# Reading a minibinder's interface with MutT

The surface this binder covers on MutT, a Streptomyces protein annotated as a DNA mismatch repair protein, is built around the edge of a β-strand, with a helix and loops alongside. The binder is a 75-residue minibinder. Every structure and every effect on binding described here comes from computer prediction, and none is measured.

Target sequence: MEFDGAGKWLASAGQGRSEPLAAEVWVFDEDLARVLLVHHRWRGWVPPGGRVELGETPREGARRELFEETGVEAELLPEPAAATVRSYHPEWSATLGLSFVAIVDAATPLAPESGQPAAWTHLDEDWAGYFPEDASRVRQHARWLESAR

Starting binder: MDEELIESATEGIMKFLKILDFDLPEEVVRAAIRSQLKRVSESEISLEIKNKGGGIRRLPIFINKEKNSISVLIQ

Predicted starting complex, target first:
Amino acid sequence: MEFDGAGKWLASAGQGRSEPLAAEVWVFDEDLARVLLVHHRWRGWVPPGGRVELGETPREGARRELFEETGVEAELLPEPAAATVRSYHPEWSATLGLSFVAIVDAATPLAPESGQPAAWTHLDEDWAGYFPEDASRVRQHARWLESAR
Amino acid sequence: MDEELIESATEGIMKFLKILDFDLPEEVVRAAIRSQLKRVSESEISLEIKNKGGGIRRLPIFINKEKNSISVLIQ
């Protein structure tokens, strides 16, 4: 059963019992043409993010991880772009993750963590990451945001 | 068509939509998931939710069977 773990995890999320929660930020430039990614040591290029710590909301965790991994301090849009249940390792339980959005100037200086590069990637290109559907999801959302302005 | 997978995914998405306070019929969700699984695993299928004020929201669904991943965009 390929979705059995994800389905069970999602079913418990409304009870506040799912663990760990994840949060990430889709950081677009002001032209909605590029997204800011970090290069995870074995997951490849992924949005900045990580586990939500005890005592913080997913939004607070996403902002913290964005700053820690890229040096960027930004306001997140009020509504998340996505909610996702996925296994971040074949042997791990599925995790509920929320993806938030920030829009920043592409000239904003970056201060990535040692050993984890940060880079702008054009949305018309796919990127090499553990979840190949991410490029499609992020691109589609950027196009939707563009059409809404 | 894997009917067990479809029902498991439908159940999961319905609970997720409930957490987000979206009111969407289960049969609509099931039909969307079945349509997604007939196409390439990353093809786009949207759920439409009518707001109580009459507006419509789109919730594209992405399923990656190889990574045991299911996600919903909030649009």

At the outset, the binder's third strand pairs with the target's edge strand, Ile70, Val72 and Ile74 making backbone hydrogen bonds to target Val85, Ala83 and Ala81. Its second strand faces the target helix carrying Glu133, Arg137 and Gln140.

All substitutions are in the binder, and any residue numbered above 75 is the target's. Each mutant is compared with the parent sequence, the best design so far, and replaces it only by improving on it.

## 1. Positions 5 and 42

Is changing leucine 5 to methionine and glutamate 42 to asparagine bad news for binding? No, the predicted news is neutral. Position 5, in the first helix, has no steady target contact with either side chain. Asn42 removes a loop's negative charge from near target Glu133, which sounds helpful, but it forms no lasting contact, and the parent sequence stays.

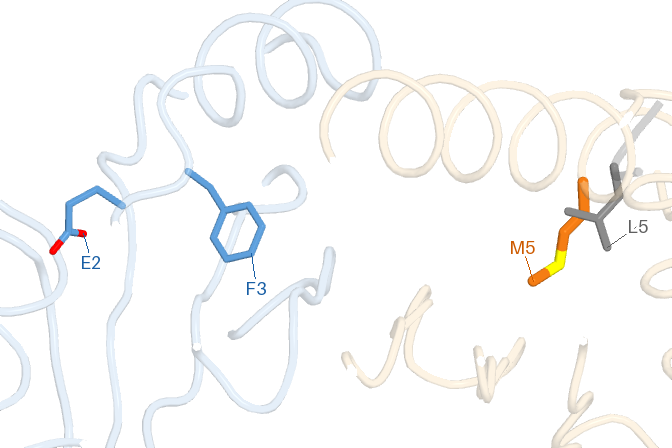
Leucine 5 to methionine near target Glu2 and Phe3; in close-ups the old side chain is gray, the new one orange and the target's residues blue. Here and below, any dashes link polar atoms that lie close in one sampled model; the text follows the consensus of the predictions, so the two can differ.

## 2. Position 67

If we change lysine 67 to leucine, would you expect a stronger or weaker binder? Neither: the two are comparable in the model. Both side chains rest against target Tyr130 and Phe131 from a binder loop. Lysine's hydrocarbon stem can pack much as leucine does, so its charge seems dispensable here.

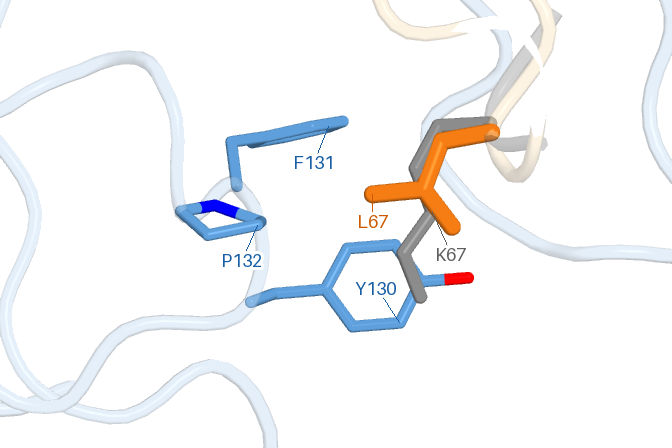
Lysine 67 to leucine, with target Tyr130, Phe131 and Pro132.

## 3. Positions 69 and 74

Are serine 69 to histidine and isoleucine 74 to tyrosine tolerated without loss of affinity? No, predicted affinity falls sharply. Both sit in the pairing strand, where Ser69 hydrogen-bonds to target Arg86 and Glu133, and Ile74 lies against Glu79 through Ala82. The mutant has no reliable placement on the target. Either ring might crowd the strand, but we cannot tell which is responsible.

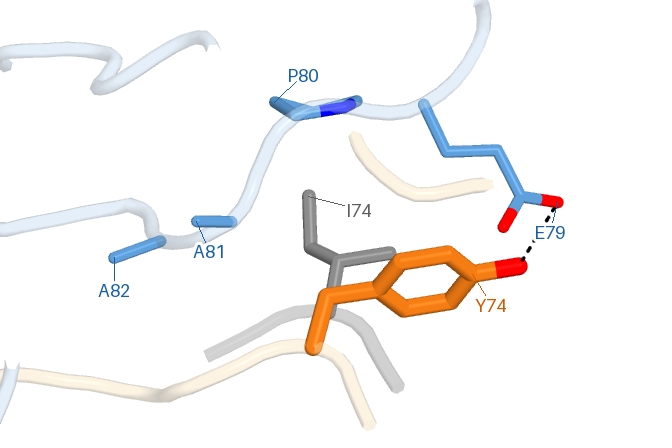
Isoleucine 74 to tyrosine, with target Glu79, Pro80, Ala81 and Ala82.

## 4. Positions 68 and 75

Do asparagine 68 to serine and glutamine 75 to arginine spell trouble? Yes, modelled binding suffers. These residues bracket the pairing strand: Asn68 only grazes target Val85 through Ser87, while Gln75 hydrogen-bonds to His141 and leans on Trp144. A long, positive arginine may suit that spot poorly, though with two substitutions and an uncertain pose this remains a guess.

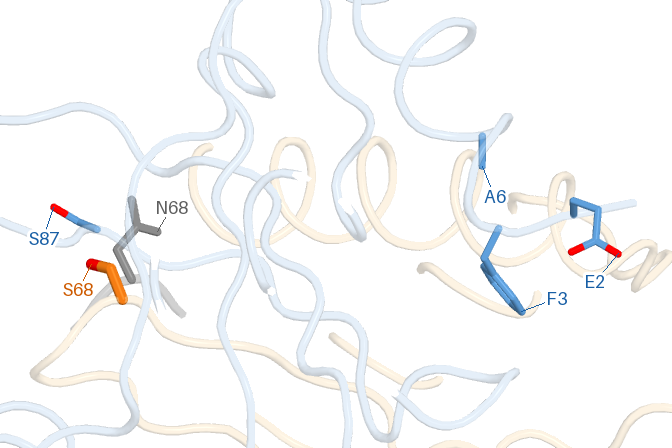
Asparagine 68 to serine, with target Glu2, Phe3, Ala6 and Ser87.

## 5. Positions 63 and 72

Stronger or weaker, with isoleucine 63 to valine and valine 72 to tryptophan? The prediction is about the same. Position 63, in the second strand, stays clear of the target. Trp72 keeps the backbone bond to Ala83 and adds packing along Ala83, Thr84 and Val85. Meanwhile binder Pro60 and Phe62 lose touch with Gln140, so gains in one place may be offset in another.

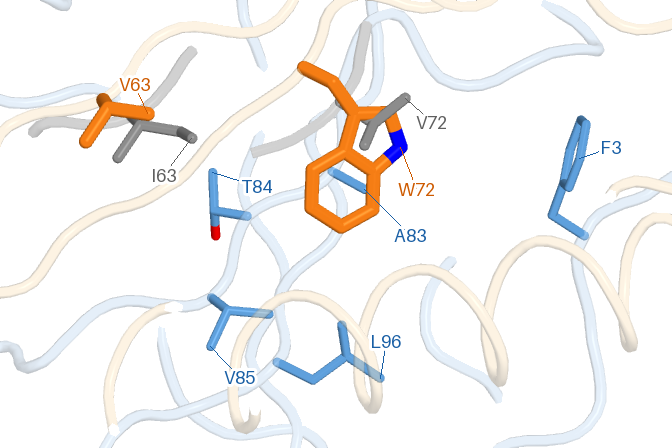
Valine 72 to tryptophan and isoleucine 63 to valine, with target Phe3, Ala83, Thr84, Val85 and Leu96.

## 6. Positions 42 and 75

Can the binder take glutamate 42 to asparagine and glutamine 75 to aspartate without losing affinity? No, computed affinity drops. The model cannot settle on a complex, so we cannot see what becomes of Gln75's contacts with His141 and Trp144. Since Asn42 appears harmless in mutant 1, suspicion falls on aspartate in this setting, but it is not tested alone.

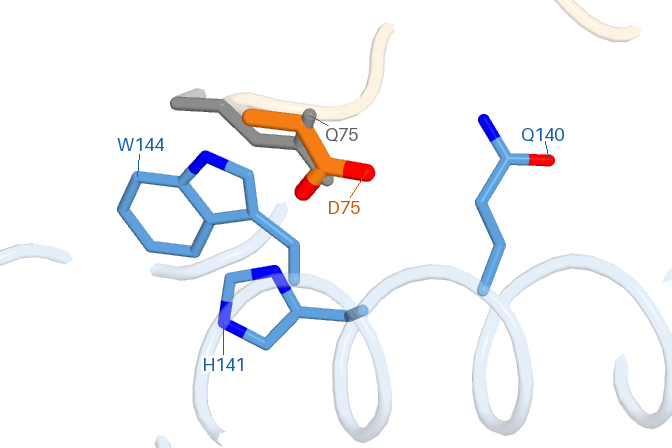
Glutamine 75 to aspartate, with target Gln140, His141 and Trp144.

## 7. Positions 62 and 68

Is it bad news to change phenylalanine 62 to tyrosine and asparagine 68 to glutamate? Yes, binding is predicted to weaken, and the pose becomes doubtful. Phe62 lies on the target helix at Ser136, Arg137 and Gln140, where an added hydroxyl might lack a partner. Glu68 also brings a new charge to the interface's rim, so the cause is unresolved.

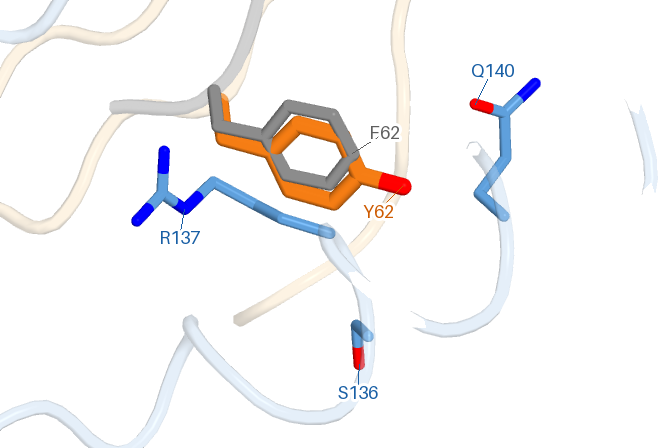
Phenylalanine 62 to tyrosine, with target Ser136, Arg137 and Gln140.

## 8. Positions 20 and 60

What would you call the result of leucine 20 to methionine and proline 60 to threonine, stronger or weaker? Stronger, by prediction, and it becomes the parent sequence. Met20, in the first helix, reaches target Glu79 and Pro80, where leucine has no steady contact. Thr60 gives up proline's packing on Gln140 but restores a backbone NH to the second strand. The pose shifts, bringing binder Glu11 to target Gly16 and Arg17. Either substitution could be behind the gain.

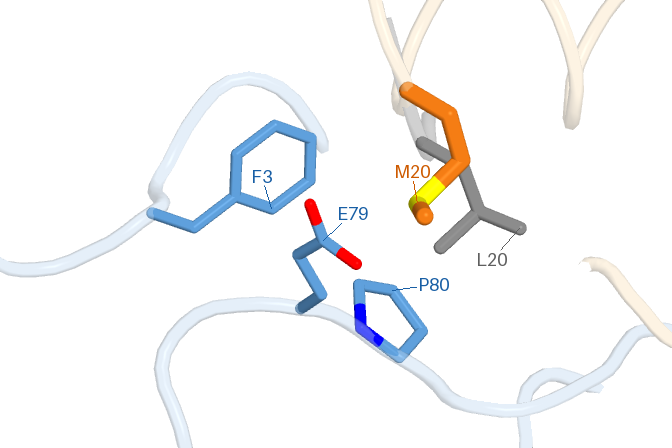
Leucine 20 to methionine, with the old binder laid onto the new pose beside target Phe3, Glu79 and Pro80.

## 9. Positions 7, 64 and 73

Does affinity survive glutamate 7 to tyrosine, asparagine 64 to lysine and leucine 73 to phenylalanine? No, the predicted loss is large, and no dependable pose emerges. In the parent sequence, Glu7 only brushes target Arg17, Asn64 hydrogen-bonds to Glu133, and Leu73 fits against target Trp26 and Arg137. Lysine might seem a natural partner for Glu133, but any benefit is invisible in this company.

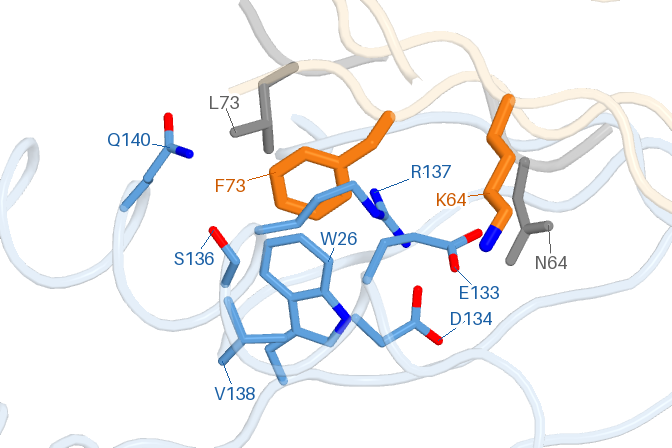
Leucine 73 to phenylalanine and asparagine 64 to lysine, laid onto the parent's pose, with target residues including Trp26, Glu133, Arg137 and Gln140.

## 10. Position 7

Does glutamate 7 to lysine hurt binding? No, the modelled effect is neutral. This helix position loses its glancing contact with target Arg17, and binder Glu11 lets go of the same loop. That even a charge reversal passes suggests these contacts contribute little.

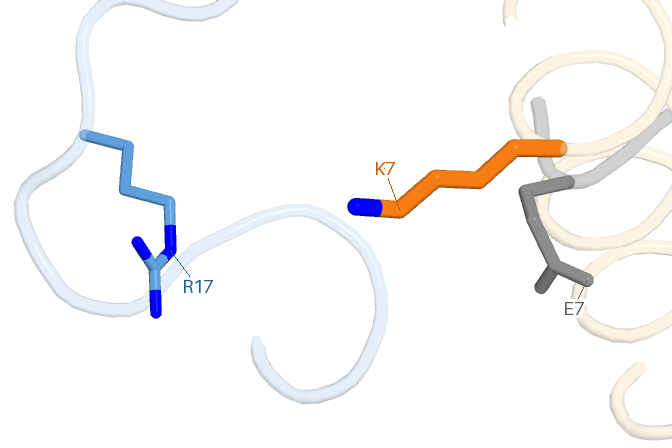
Glutamate 7 to lysine, with target Arg17.

## 11. Position 5

Would leucine 5 to phenylalanine give a stronger or weaker binder? A far stronger one, the model predicts, and this is our new parent sequence. Leucine has no steady contact, whereas Phe5 packs against target Val85, Arg86, Ser87 and Ala94, and binder Ala9 now meets Val85 too. This substitution stands alone, so it earns the credit. A broad, rigid ring apparently covers a patch that neither leucine nor methionine holds.

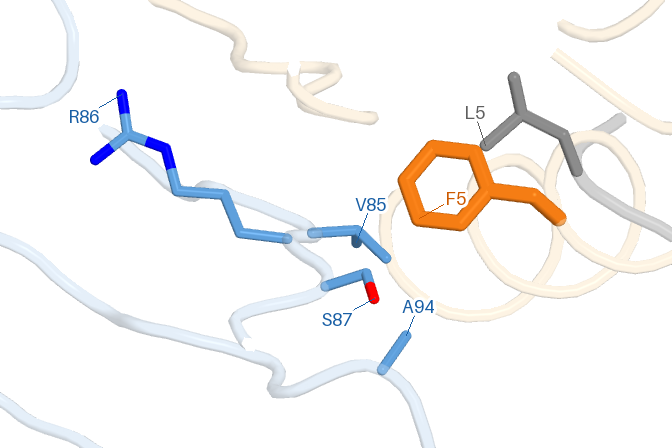
Leucine 5 to phenylalanine, with target Val85, Arg86, Ser87 and Ala94.

## 12. Positions 5, 20 and 73

Are phenylalanine 5 to tyrosine, methionine 20 to phenylalanine and leucine 73 to isoleucine tolerated? No, some predicted affinity is lost. Tyr5 hydrogen-bonds to Val85's backbone, but of its predecessor's packing keeps only Ala94. Phe20 touches the same residues as methionine. Ile73 stays on target Trp26 while trading Ala81 and His141 for Arg137 and Gln140. Altered packing at either 5 or 73 could explain the decline.

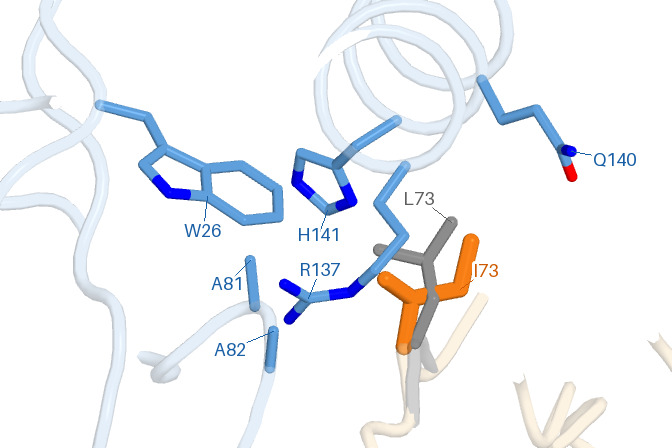
Leucine 73 to isoleucine, with target Trp26, Ala81, Ala82, Arg137, Gln140 and His141.

## 13. Positions 8, 62 and 75

Are serine 8 to glutamate, phenylalanine 62 to tryptophan and glutamine 75 to aspartate bad news? No, good news: computed binding rises, and the mutant becomes the parent sequence.

In the first helix, Glu8 turns serine's slight touch into packing and a hydrogen bond with Ala94's backbone. Trp62's larger ring extends to Glu133 while keeping Arg137 and Gln140. Asp75 remains on Trp144 and hydrogen-bonds to Gln140 and His141, replacing glutamine's bond to Gln140's backbone. Binder Thr60 now bonds to Gln140 as well. We cannot divide the credit, but aspartate also appears in mutant 6, so its value may depend on context.

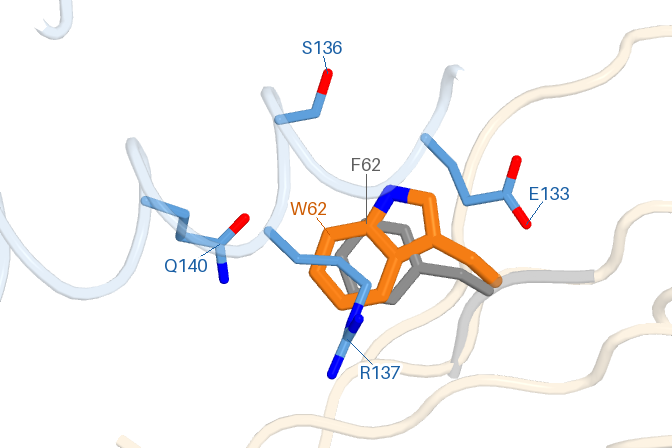
Phenylalanine 62 to tryptophan, with target Glu133, Ser136, Arg137 and Gln140.

## 14. Positions 8, 18 and 75

Make glutamate 8 to glutamine, lysine 18 to methionine and aspartate 75 to phenylalanine: stronger or weaker? Weaker, in the prediction. Gln8 preserves the contacts with Ala94, and Met18 still lies against target Lys8. Phe75 packs on Gln140 and Trp144 but cannot make aspartate's side-chain hydrogen bonds, and binder Thr60 loses its bond too. That polar network is the likeliest cause, though not an isolated one.

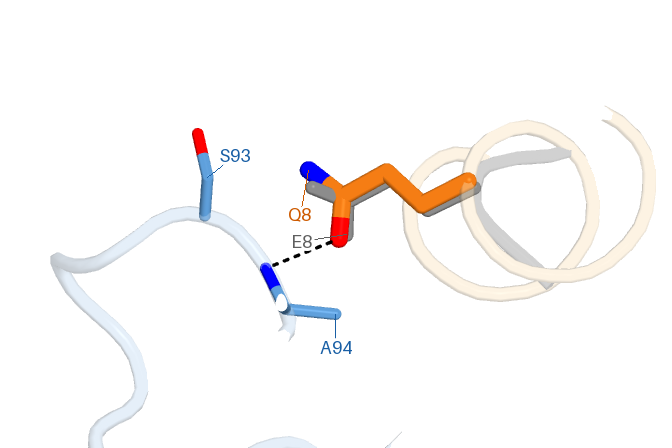
Glutamate 8 to glutamine, with target Ser93 and Ala94.

## 15. Position 24

Is leucine 24 to isoleucine tolerated without loss of affinity? Yes, predicted affinity is essentially unchanged. Neither side chain engages the target from this loop. Binder Lys15 and Ile19 lose contacts with Leu96 and Pro80 at no evident cost, and we keep leucine.

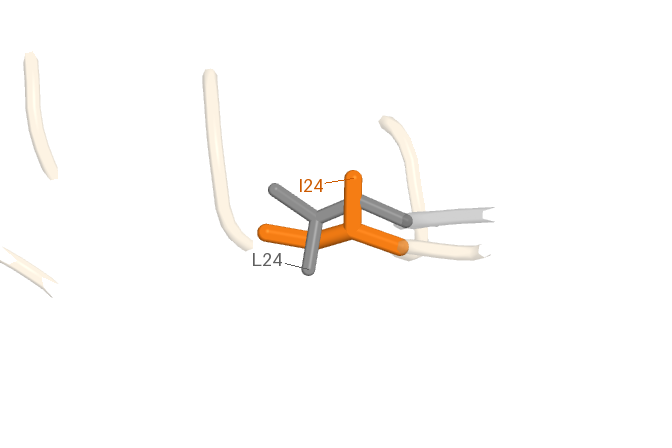
Leucine 24 to isoleucine, with no target residue close enough to draw.

## 16. Position 73

Is leucine 73 to phenylalanine, on its own, bad news? Yes, predicted binding suffers badly. Leu73 nestles among target Trp26, Ala81, Gln140 and His141, whereas phenylalanine lies against Ala82 and Arg137 instead. Binder Phe16, Thr60 and Trp62 also lose contacts. The site seems to need leucine's particular shape, which would also fit mutants 9 and 12.

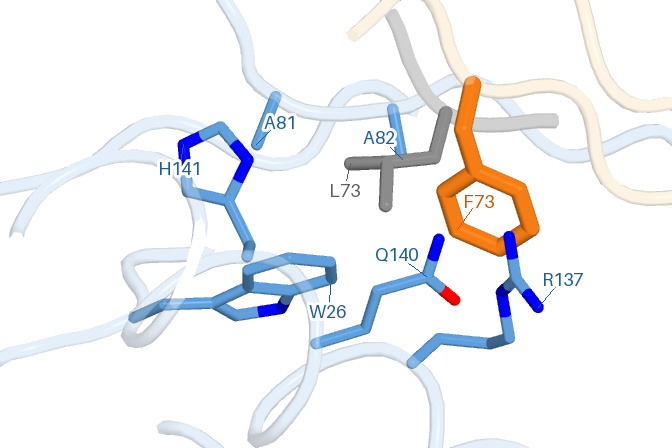
Leucine 73 to phenylalanine, with target Trp26, Ala81, Ala82, Arg137, Gln140 and His141.

## 17. Positions 5, 8 and 13

Would phenylalanine 5 to aspartate, glutamate 8 to glutamine and isoleucine 13 to tyrosine strengthen or weaken the binder? They greatly weaken modelled binding. Small, charged Asp5 abandons the patch the ring covers, and Gln8 keeps its hydrogen bond to Ala94 but not its packing. Tyr13 packs along Ala83 through Val85 and bonds to Val85's backbone, where isoleucine hardly reaches, yet this is not enough. Given mutant 11, losing Phe5 is the leading suspect.

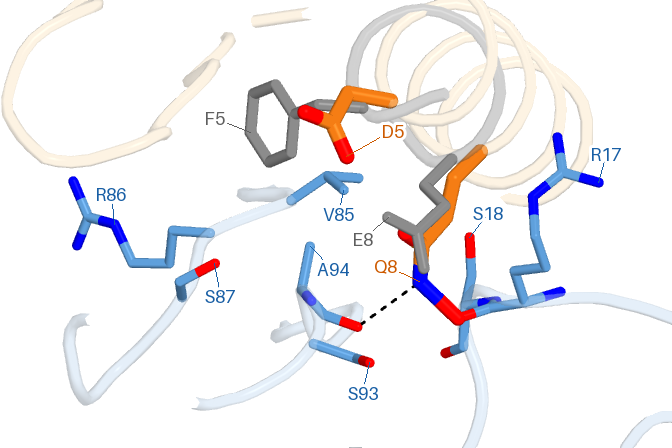
Glutamate 8 to glutamine and phenylalanine 5 to aspartate, with target residues including Val85, Arg86, Ser87 and Ala94.

## 18. Positions 5, 69 and 75

Does affinity hold with phenylalanine 5 to glutamine, serine 69 to tyrosine and aspartate 75 to valine? No, predicted affinity falls steeply, and the model finds no convincing arrangement. The mutant removes the ring at 5, the small serine bonded to Arg86 and Glu133, and the carboxylate bonded to Gln140 and His141. Any could matter, although a bulky residue at 69 also accompanies the large loss in mutant 3.

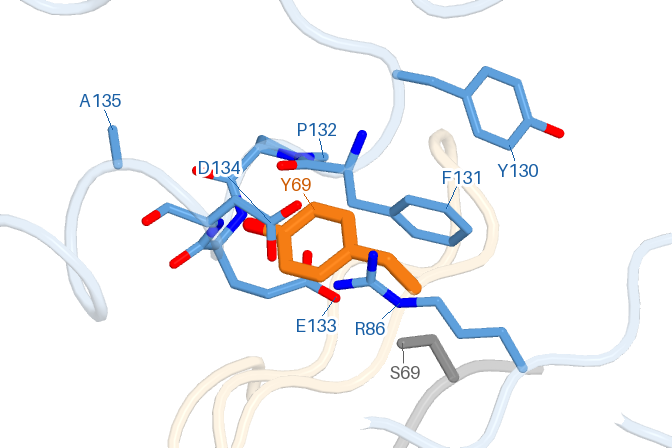
Serine 69 to tyrosine, laid onto the parent's pose, with target Arg86 and Tyr130 through Ala135.

## The resulting design

The best design is mutant 13, which carries Phe5, Glu8, Met20, Thr60, Trp62 and Asp75. It is predicted to bind far better than the starting binder, with a confidently modelled interface.

Final binder: MDEEFIEEATEGIMKFLKIMDFDLPEEVVRAAIRSQLKRVSESEISLEIKNKGGGIRRLTIWINKEKNSISVLID

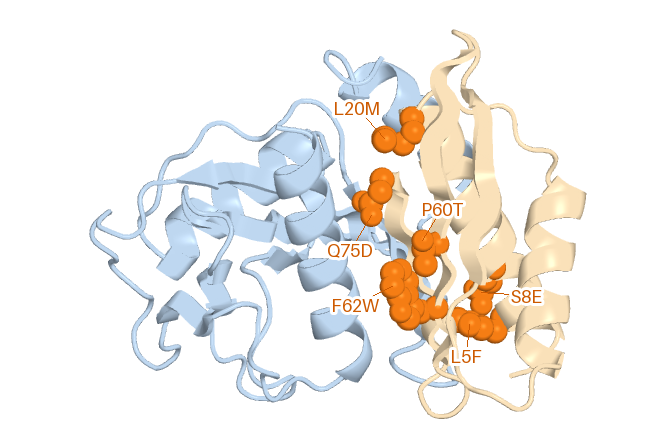
The whole final complex, with the target pale blue, the binder pale orange and the side chains that differ from the start as orange spheres.

## What does this target want?

The predictions favor a binder strand that pairs with target Ala81 through Ser87, supported by a helix whose Phe16, Ile19 and Met20 cover the region around Pro80. The clearest side-chain preferences, each shown by a lone substitution, are phenylalanine at binder position 5, over Val85 through Ser87 and Ala94, and leucine rather than phenylalanine at 73, against target Trp26.

On evidence from combined substitutions, they also favor a small polar serine at 69 for Arg86 and Glu133, tryptophan at 62 along the target helix, and hydrogen-bonding side chains at 8, 60, 64 and 75, facing Ala94, Gln140, Glu133 and His141 respectively. Binder positions 7, 24 and 67 accept the alternatives tried.

They argue against phenylalanine at 73 and, more tentatively, against bulky rings at 69, polar replacements for Phe5 and hydrophobic residues at 75. New contacts elsewhere are not enough when these fitted ones are given up.